# Reshaping a Three-Helix Minibinder Against a YdhG-like Domain-Containing Protein

The target was a YdhG-like domain-containing protein, and the binder was a minibinder of 68 residues.

Target sequence: MGTTVDEFVKTKVLPEYRDIVMALRTLMKEYAPNAKEEISYGIPAYKGRRILAVISPTKKGITFAFSRGAEFEDKYGLLEGVGKVSKNVRISHLKDVNKTALRYYIRQALKLDAEKGR
Starting binder sequence: MSFLEELPEEVQKRFRKIEKKYEKGKKLSKKEIAKVVDKGAENEEKEDATIILAATLIRMLNDAEENQ

Predicted starting complex, target first:
Amino acid sequence: MGTTVDEFVKTKVLPEYRDIVMALRTLMKEYAPNAKEEISYGIPAYKGRRILAVISPTKKGITFAFSRGAEFEDKYGLLEGVGKVSKNVRISHLKDVNKTALRYYIRQALKLDAEKGR
Amino acid sequence: MSFLEELPEEVQKRFRKIEKKYEKGKKLSKKEIAKVVDKGAENEEKEDATIILAATLIRMLNDAEENQ
Repeated sequence: MGTTVDEFVKTKVLPEYRDIVMALRTLMKEYAPNAKEEISYGIPAYKGRRILAVISPTKKGITFAFSRGAEFEDKYGLLEGVGKVSKNVRISHLKDVNKTALRYYIRQALKLDAEKGR
Repeated sequence: MSFLEELPEEVQKRFRKIEKKYEKGKKLSKKEIAKVVDKGAENEEKEDATIILAATLIRMLNDAEENQ
């Protein structure tokens, strides 16, 4: 039995960070309308040909992770993470949801998904 | 975890060692986590599982920083 992203927000996201998750969902609908929003392996994921982004709650905020983020150009300097493939943005307050930067990262995620997921 | 079962046994073993340290409140190694994430990512056909591996380990790392 699957869990919806709405149910995940209510049960797995601390109340103070729910607005951040909803803002990210809105941005994904706007900038990646063809990516399917689903629960994959217990967390919200956005799937083009492959999962291109996930939303991961933490004790101090929301991690918005891009599966190919290490291949992005990072002119806004917001990408963090470990390893050589994925990168993420840490968001602790609603004001830190940078629409311009996230659009820039989401566009690159979409480009890479289209090029690789033949 | 179902994502973990899709990955090679070496990745599974390393993940479980990190998970045990995390559960005990011990300091986690960013270098070791990076090695496990990158080892998982060598499995290009399991790309979906590897982003979940990375997100999970990064969550543990970030949450463990609160205990420092």

The starting design met the target through its N-terminal loop, helix 2 and helix 3. In the loop, binder F3 and E6 sat against target Y41, and E6 also hydrogen-bonded to it. Along helix 2, K30 and A34 rested on target V82, D38 hydrogen-bonded to the backbone of K84, and A41 met V85. Helix 3 did the most. Its E47 lay on R50, D48 formed a salt bridge with K47 and a hydrogen bond to the backbone of I51, and its own I51 and I52 covered target I51, V54, S67, Y41 and I43. Further along, I58 touched V82, R59 touched T58, D63 hydrogen-bonded to the backbone of K59, and E66 lay on K60.

Each round placed mutations on the incumbent, the best design so far, and a variant took over only if its predicted binding was better. Structures and binding changes alike are a model's predictions; none was observed in an experiment.

## Round 1: D38→E and D48→E

Given D38→E and D48→E, the model expected binding that was much diminished, so the starting design remained the incumbent. Both aspartates had hydrogen-bonded to target backbone, D38 at K84 and D48 at I51, and D48 also paired with K47. The variant's pose was too uncertain to show what replaced those contacts. Glutamate keeps the charge but is longer, and the extra length may have suited position 38 poorly. The round cannot separate the two mutations.

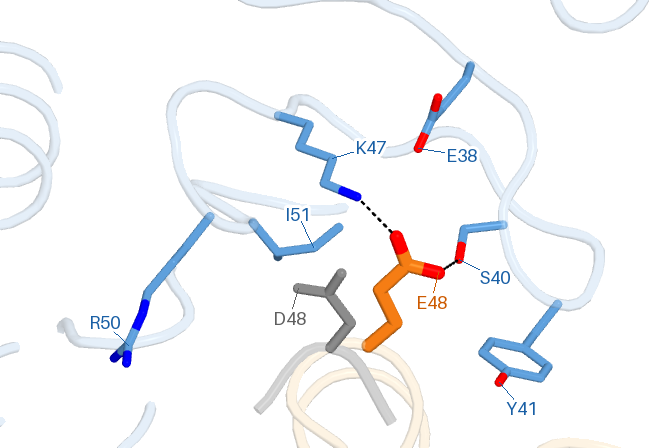
Binder D48→E near target E38, S40, Y41, K47, R50 and I51, with the old side chain in gray, the new one in orange and the target's residues in blue. Dashes in these pictures mark polar contacts in a single prediction; some don't hold up in repeat predictions, and the text doesn't count them.

## Round 2: E6→D, K30→Q and E65→D

Predicted binding of the target after E6→D, K30→Q and E65→D deteriorated sharply, and none was kept. The mutated positions themselves explain little: D6 still hydrogen-bonded to target Y41, Q30 still touched V82, and residue 65 had no steady contact before or after. The changes lay elsewhere. Binder D48 and D63 lost their hydrogen bonds to the backbones of I51 and K59, while E47 gained a salt bridge with R50. D48 now hydrogen-bonded to S40 but sat near target E38, where like charges would be expected to repel.

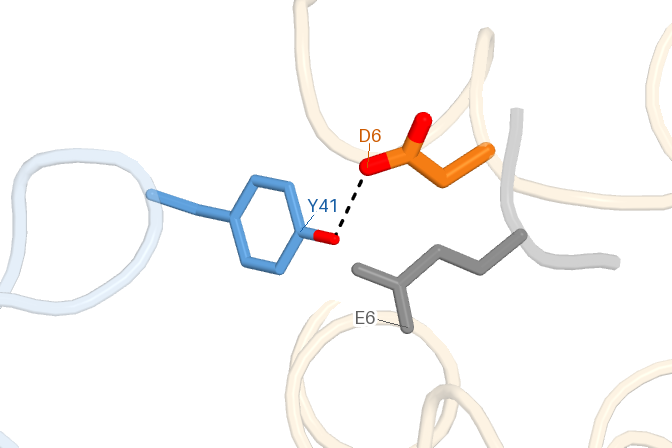
Binder E6→D beside target Y41.

## Round 3: S2→I, A34→M and R59→Y

The effect of S2→I, A34→M and R59→Y on predicted binding was strongly detrimental, and the incumbent stood. Before the change, S2 only grazed target Y41, A34 sat on V82, and R59 lay on T58. No reliable pose emerged for the variant, so its new contacts are unknown. Methionine is much bulkier than alanine, and crowding against V82 is one possible reason, though the three mutations were never separated here.

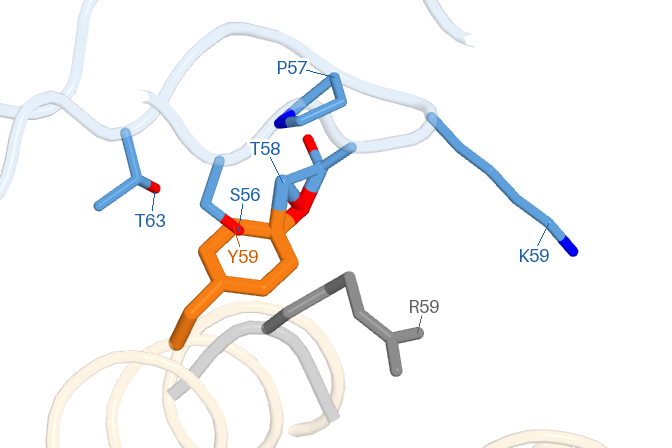
Binder R59→Y near target S56, P57, T58, K59 and T63.

## Round 4: E6→L, N62→A and D63→A

For E6→L, N62→A and D63→A, the model listed the effect on binding as strongly unfavorable, and all three were dropped. L6 still covered target Y41 but lost the hydrogen bond. A62 gained a backbone hydrogen bond to R90, which N62 had only brushed. A63 lost the bond to the backbone of K59 and rested on T58 instead. Elsewhere, D48 lost its bond to the backbone of I51, and binder I51 left V54. The loss of polar groups at 6 and 63 may have mattered, but the blame cannot be divided.

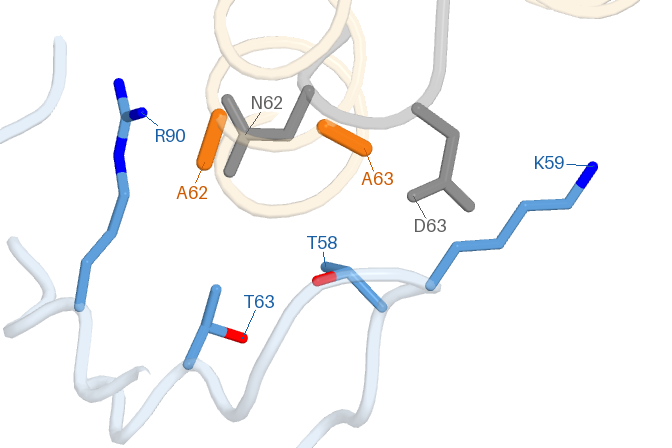
Binder N62→A and D63→A near target T58, K59, T63 and R90.

## Round 5: A49→V and N62→D

With A49→V and N62→D, predicted binding came out stronger than for the incumbent, so this variant replaced it and both mutations were carried forward. On helix 3, A49 had scarcely met target Y41, whereas V49 sat firmly against it. N62 had made only light contact with T63 and R90; D62 formed a salt bridge with R90. That attraction between opposite charges is a reasonable explanation, though V49 may have contributed as much. E6 gave up its packing on Y41 in the same model.

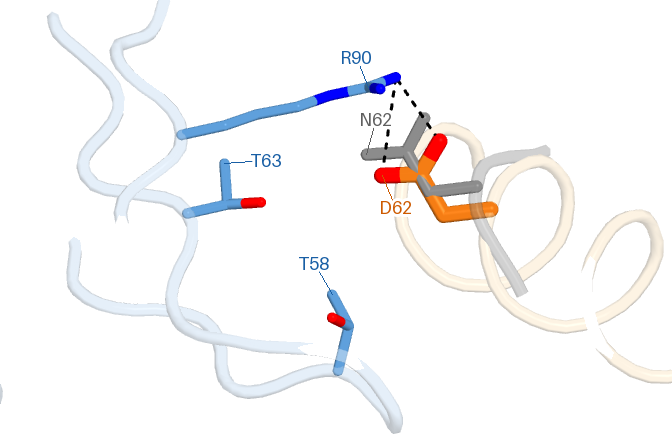
Binder N62→D near target T58, T63 and R90.

## Round 6: G40→A, I51→L and R59→K

Modeling suggested that, upon G40→A, I51→L and R59→K, the binder gained affinity for the target. All three mutations joined the incumbent. Residue 40, on helix 2, had no steady target contact in either form. L51 left target I51 but reached A53 and A65 while keeping V54 and S67. K59 stayed on T58 and added a hydrogen bond to the backbone of P57. Binder D48 lost its salt bridge with K47, while I33 and A34 both lay on V82. The nonpolar fit of L51 may have helped, but no single mutation can claim the gain.

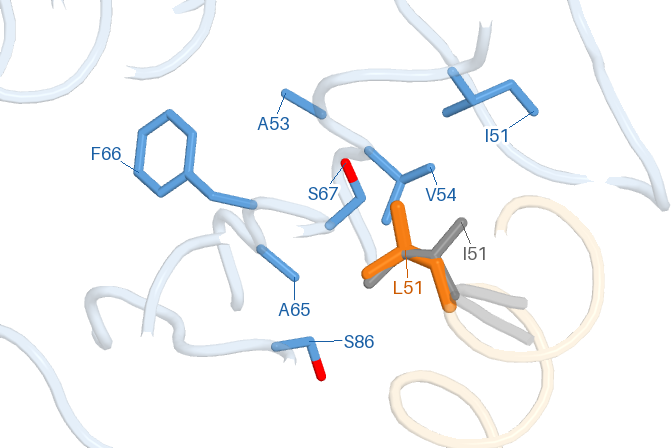
Binder I51→L among target I51, A53, V54, A65, F66, S67 and S86.

## Round 7: K17→R and D38→N

Given K17→R and D38→N, the model expected binding that was essentially unaltered, and the incumbent was retained. Residue 17, on helix 1, had no steady target contact as lysine or arginine. N38 reproduced what D38 had done, resting on target G83 and K84 and hydrogen-bonding to the backbone of K84. Asparagine is polar and about the same size as aspartate, so the negative charge may not be essential there.

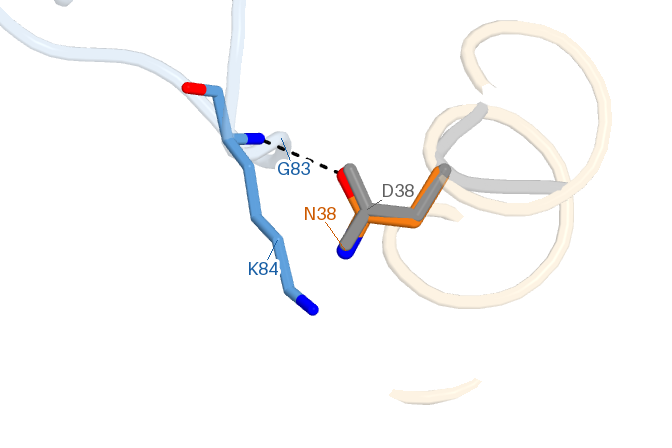
Binder D38→N beside target G83 and K84.

## Round 8: V37→F, E44→S and D62→Q

Predicted binding after V37→F, E44→S and D62→Q deteriorated greatly, and none was adopted. F37 covered target V82 and G83, where V37 had only brushed V82. S44 lost the backbone hydrogen bond that E44 had made to R50. Q62 still touched T58 and R90 and hydrogen-bonded to T63, but the salt bridge with R90 was gone. E47 also lost its contacts with S67. Removing the charge opposite R90 probably hurt, although the other two mutations could share the cost.

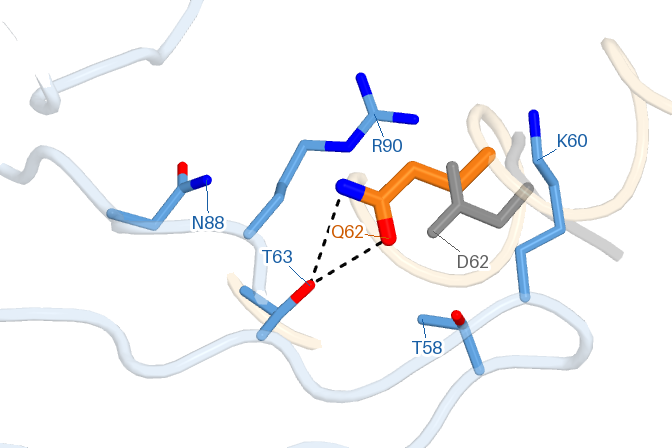
Binder D62→Q near target T58, K60, T63, N88 and R90.

## Round 9: D38→E and I52→S

The effect of D38→E and I52→S on predicted binding was strongly detrimental, so the incumbent did not change. D38 had bonded to the backbone of target K84, and I52 had covered Y41 and I43. The variant's pose could not be trusted, leaving its contacts unknown. Serine is small and polar, a likely poor substitute for isoleucine on that nonpolar patch, but D38→E was present too.

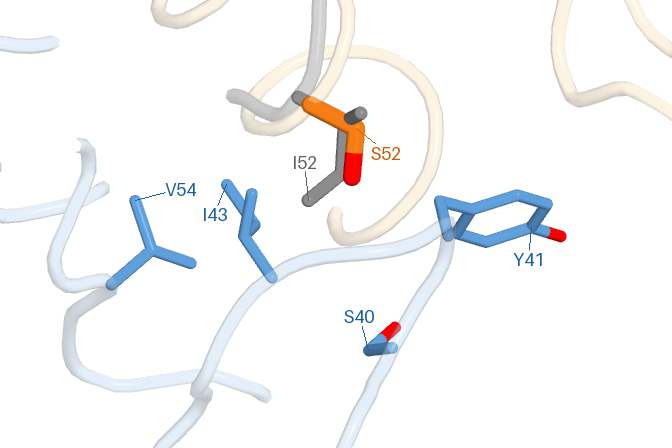
Binder I52→S near target S40, Y41, I43 and V54.

## Round 10: A41→F, E47→Q and E65→D

For A41→F, E47→Q and E65→D, the model listed the effect on binding as close to null, and the incumbent stayed. F41 kept target V85 and added S86. E47 had formed a salt bridge with R50 and a hydrogen bond to S67; Q47 kept only a hydrogen bond to R50, while still lying on S67 and R68. D65 lost the salt bridge that E65 had made with K60. The wider contact of the larger F41 may have offset those losses.

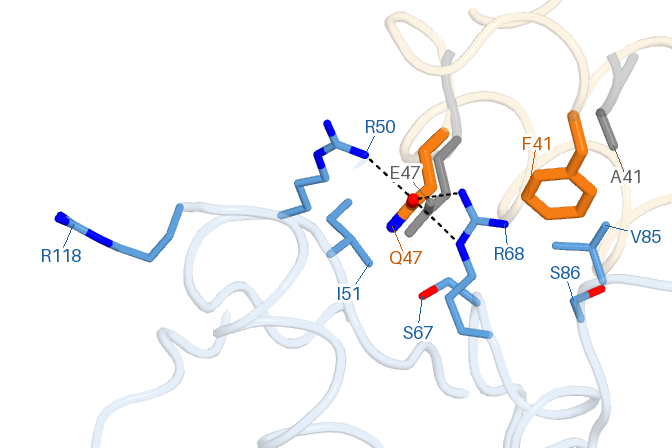
Binder A41→F and E47→Q near target R50, I51, S67, R68, V85, S86 and R118.

## Round 11: F3→L, D63→A and E66→D

With F3→L, D63→A and E66→D, predicted binding came out far weaker than for the incumbent, and all three were rejected. L3 still sat on target Y41, and D66 still sat on target K59. A63, however, lost the hydrogen bond to the backbone of target K59 and nearly all contact with it. Binder K59 lost its bond to the backbone of P57, and binder N67 its bond to target K59. Loss of the polar group at 63 is the likeliest reason, not a proven one.

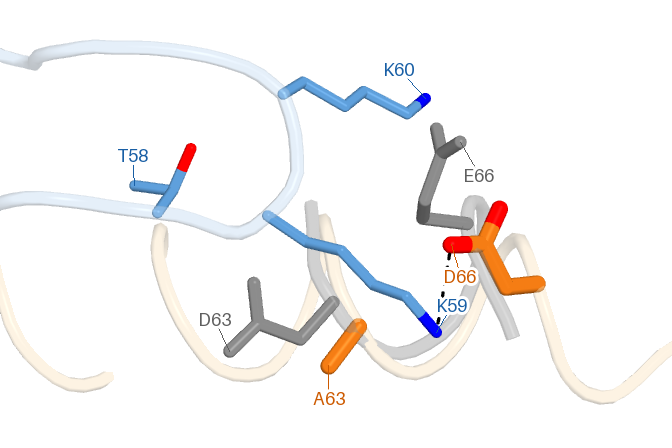
Binder D63→A and E66→D near target T58, K59 and K60.

## Round 12: K30→R and D38→N

Modeling suggested that, upon K30→R and D38→N, the binder retained about the same affinity for the target, and neither mutation was carried forward. R30 made only light contact with target G81 and V82, where K30 had sat more firmly on V82. N38 again kept G83, K84 and the hydrogen bond to the backbone of K84. Arginine preserves lysine's positive charge, which may explain the small effect at 30.

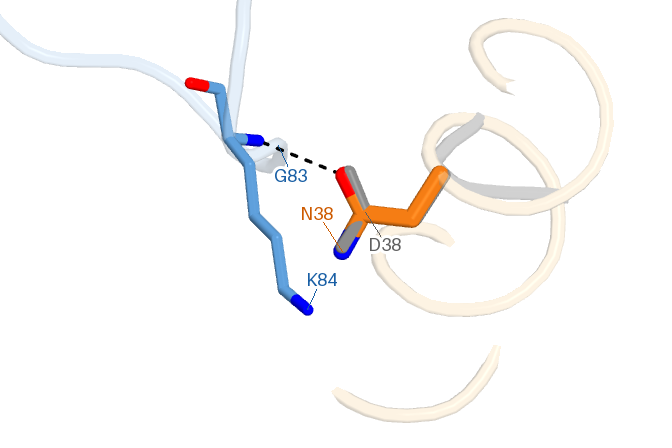
Binder D38→N, here paired with K30→R, beside target G83 and K84.

## Round 13: L51→F and I58→K

Given L51→F and I58→K, the model expected binding that was roughly unchanged, so the incumbent held. F51 kept every target contact of L51 and added I51, F66 and S86. K58 gave up V82 for G81 and a salt bridge with E80, but lay near the like-charged R90. D48 regained its salt bridge with K47, while E6 lost its packing on Y41 and A34 left V82. The larger aromatic surface at 51 may have been balanced by losses elsewhere.

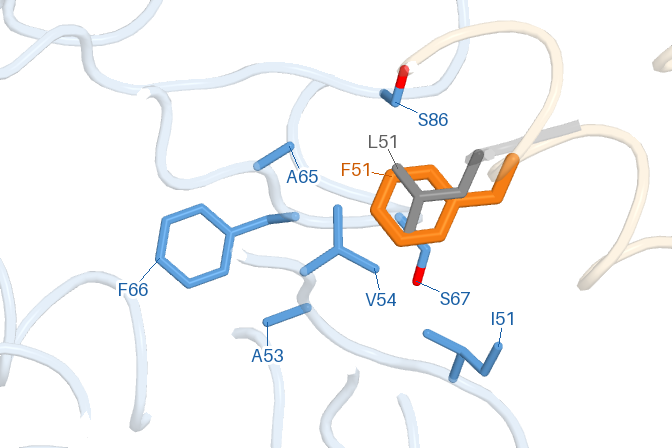
Binder L51→F among target I51, A53, V54, A65, F66, S67 and S86.

## Round 14: F3→L and D48→Q

Predicted binding after F3→L and D48→Q remained comparable, and the incumbent was unchanged. L3 kept its place on target Y41. Q48 exchanged the hydrogen bond to the backbone of I51 for one to S40, while still touching I51. Binder L51 gained F66, but E47 lost its hydrogen bond to S67 and its contact with R68. Both replacements kept the general character of the originals, nonpolar at 3 and polar at 48, which may be why little changed.

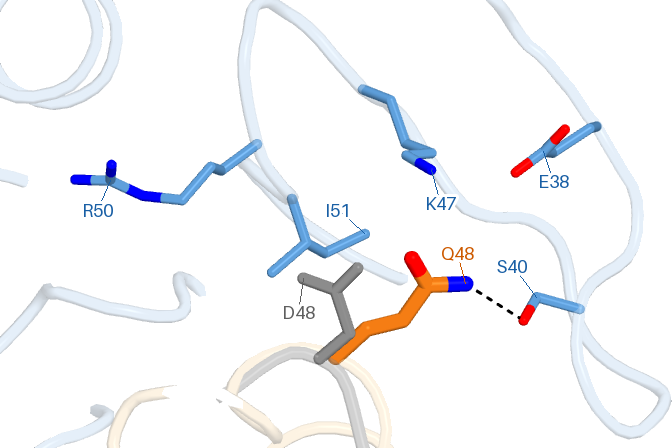
Binder D48→Q near target E38, S40, K47, R50 and I51.

## Round 15: D38→N, D62→W and E65→Y

The effect of D38→N, D62→W and E65→Y on predicted binding was detrimental, and none was kept. N38 preserved the contacts of D38. W62 spread over target T58, K60, G61 and R90 and made a backbone hydrogen bond to K60, but lost the salt bridge with R90. Y65 lost the one with K60. Binder L51 also left A53 and A65. Two negative charges facing positive residues had disappeared, a plausible reason that broad aromatic contact did not offset.

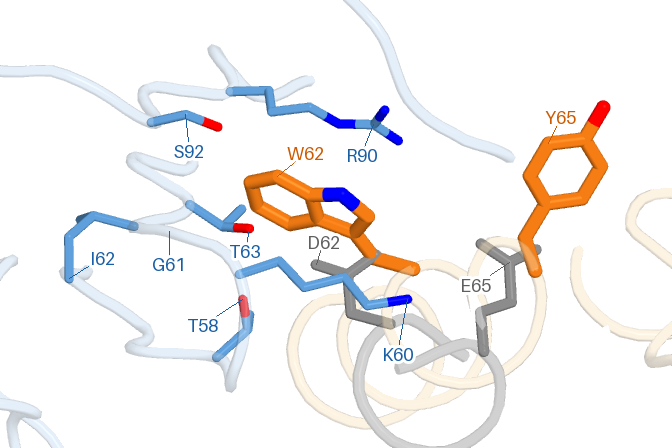
Binder D62→W and E65→Y near target T58, K60, G61, I62, T63, R90 and S92.

## Round 16: V37→W and L51→W

For V37→W and L51→W, the model listed the effect on binding as strongly unfavorable, and the incumbent remained. V37 had only grazed target V82, while L51 was surrounded by A53, V54, A65 and S67. The new pose was too uncertain to read. Tryptophan is the bulkiest side chain, so overcrowding at either position is a fair suspicion.

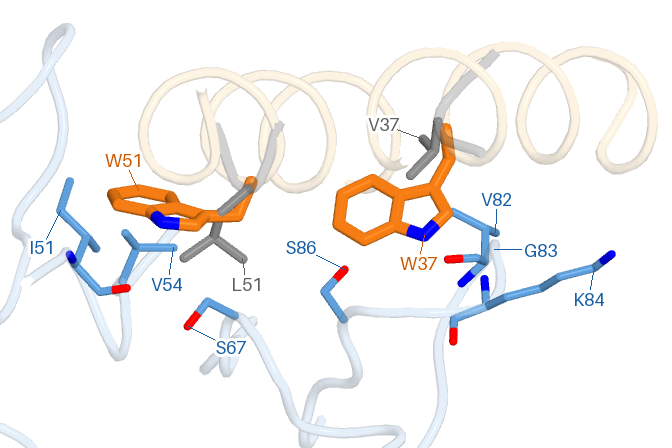
Binder V37→W and L51→W, laid onto the earlier design's pose, near target I51, V54, S67, V82, G83, K84 and S86.

## Round 17: A41→G, E47→D and A55→G

With A41→G, E47→D and A55→G, predicted binding came out far weaker than for the incumbent, and all three were discarded. G41 made only slight contact with target V85. D47 kept the salt bridge with R50 but lost S67 and R68. G55 merely brushed S56, whereas A55 had also brushed I43 and V54. D48 and K59 lost their hydrogen bonds to the backbones of I51 and P57. All three side chains had been shortened, which may have cost useful contact.

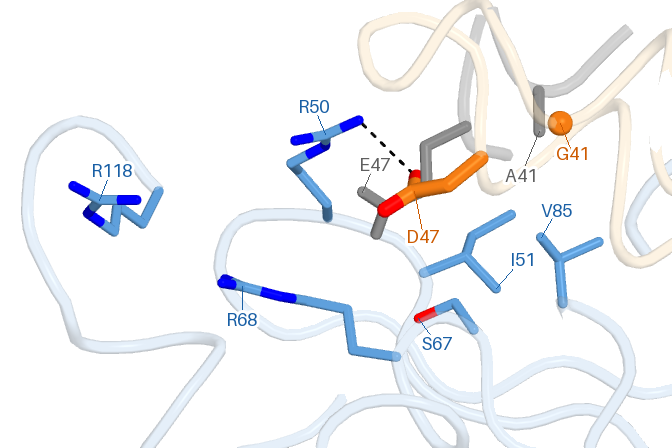
Binder A41→G and E47→D near target R50, I51, S67, R68, V85 and R118.

## Round 18: A41→F, D48→N and E65→L

Modeling suggested that, upon A41→F, D48→N and E65→L, the binder lost much of its affinity for the target, and the incumbent stood. Previously A41 had met target V85, D48 had bonded to the backbone of I51, and E65 had paired with K60. No dependable pose showed what followed. Leucine removes the negative charge facing K60, one possible cause, but the contacts cannot settle it.

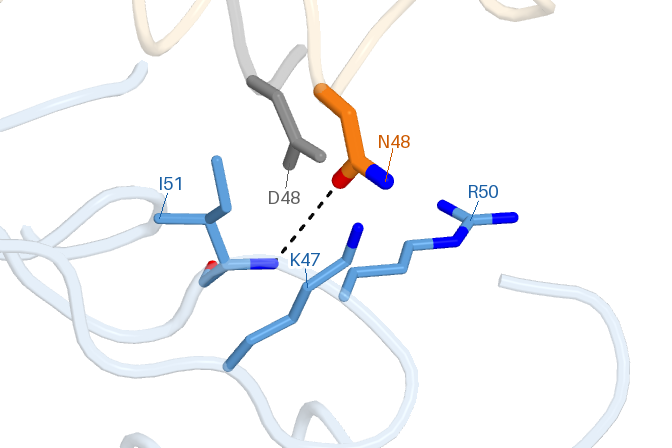
Binder D48→N near target K47, R50 and I51.

## Round 19: E47→L and I52→V

Given E47→L and I52→V, the model expected binding that was about the same, so neither mutation was adopted. L47 gave up target R50, S67 and R68 for a faint touch on V85. V52 held on to Y41 and I43, and binder L51 gained F66. Valine is nonpolar like isoleucine, which probably explains why 52 kept its role. The polar contacts of E47 seem less critical than they look.

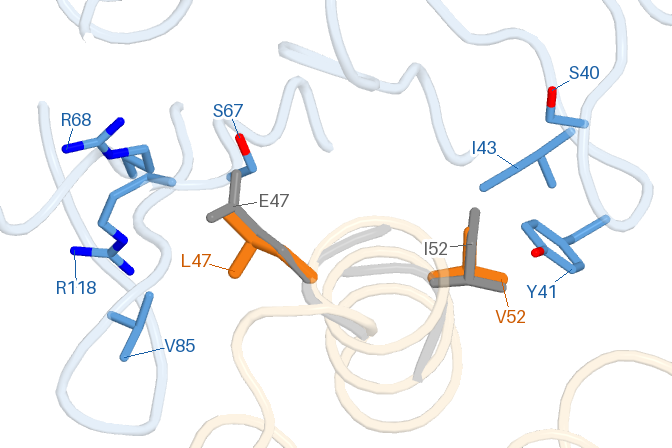
Binder E47→L and I52→V near target S40, Y41, I43, S67, R68, V85 and R118.

## The final design

The best design overall was the one from round 6, carrying G40→A, A49→V, I51→L, R59→K and N62→D. Its predicted binding was far better than that of the starting design.

Final binder sequence: MSFLEELPEEVQKRFRKIEKKYEKGKKLSKKEIAKVVDKAAENEEKEDVTLILAATLIKMLDDAEENQ

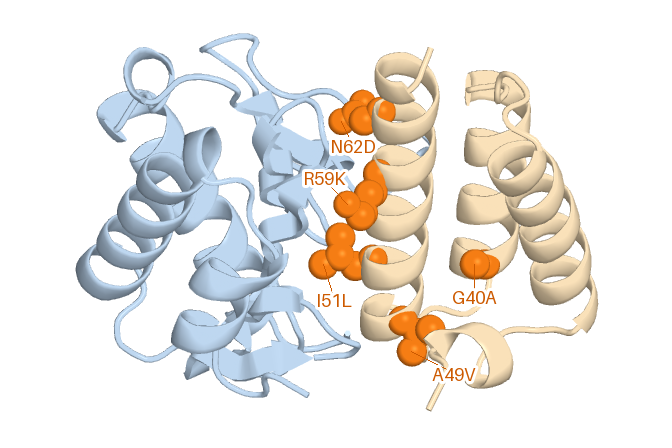
The whole final complex, with the target in pale blue, the binder in pale orange and the side chains that differ from the start as orange spheres.

## What this target wants from a binder

The predictions favor a nonpolar center on helix 3. Position 51 suits leucine, with phenylalanine tolerated, against target A53, V54 and A65; tryptophan appeared only in a failing pair. Position 52 should stay nonpolar, as isoleucine or valine, against Y41 and I43. V49 and a nonpolar residue at 3 also cover Y41.

Around that center, polar and charged groups need matching. Aspartate at 62 faces R90, and both replacements tried there came with weaker predicted binding. Aspartate at 63 reaches the backbone of target K59, and alanine there accompanied a large predicted loss both times. Lysine at 59 came in with a gain, and an acid at 65, facing K60, looks safer than tyrosine or leucine. None of these effects was fully isolated.

On helix 2, position 38 wants a short polar side chain for the backbone of K84. Asparagine matched aspartate in two neutral rounds, while glutamate appeared in two large losses. Position 30 accepts lysine or arginine near V82. Large residues at 34 and 37 are best avoided, with the same caution about combined mutations.

Some positions are more forgiving. At 47, glutamine and leucine both passed without clear cost, though aspartate sat in a failing trio. At 48, glutamine was tolerated, while glutamate and asparagine appeared only in failing combinations. The predictions favor filling the nonpolar patch without overfilling it, and keeping negative charge opposite R90 and K60.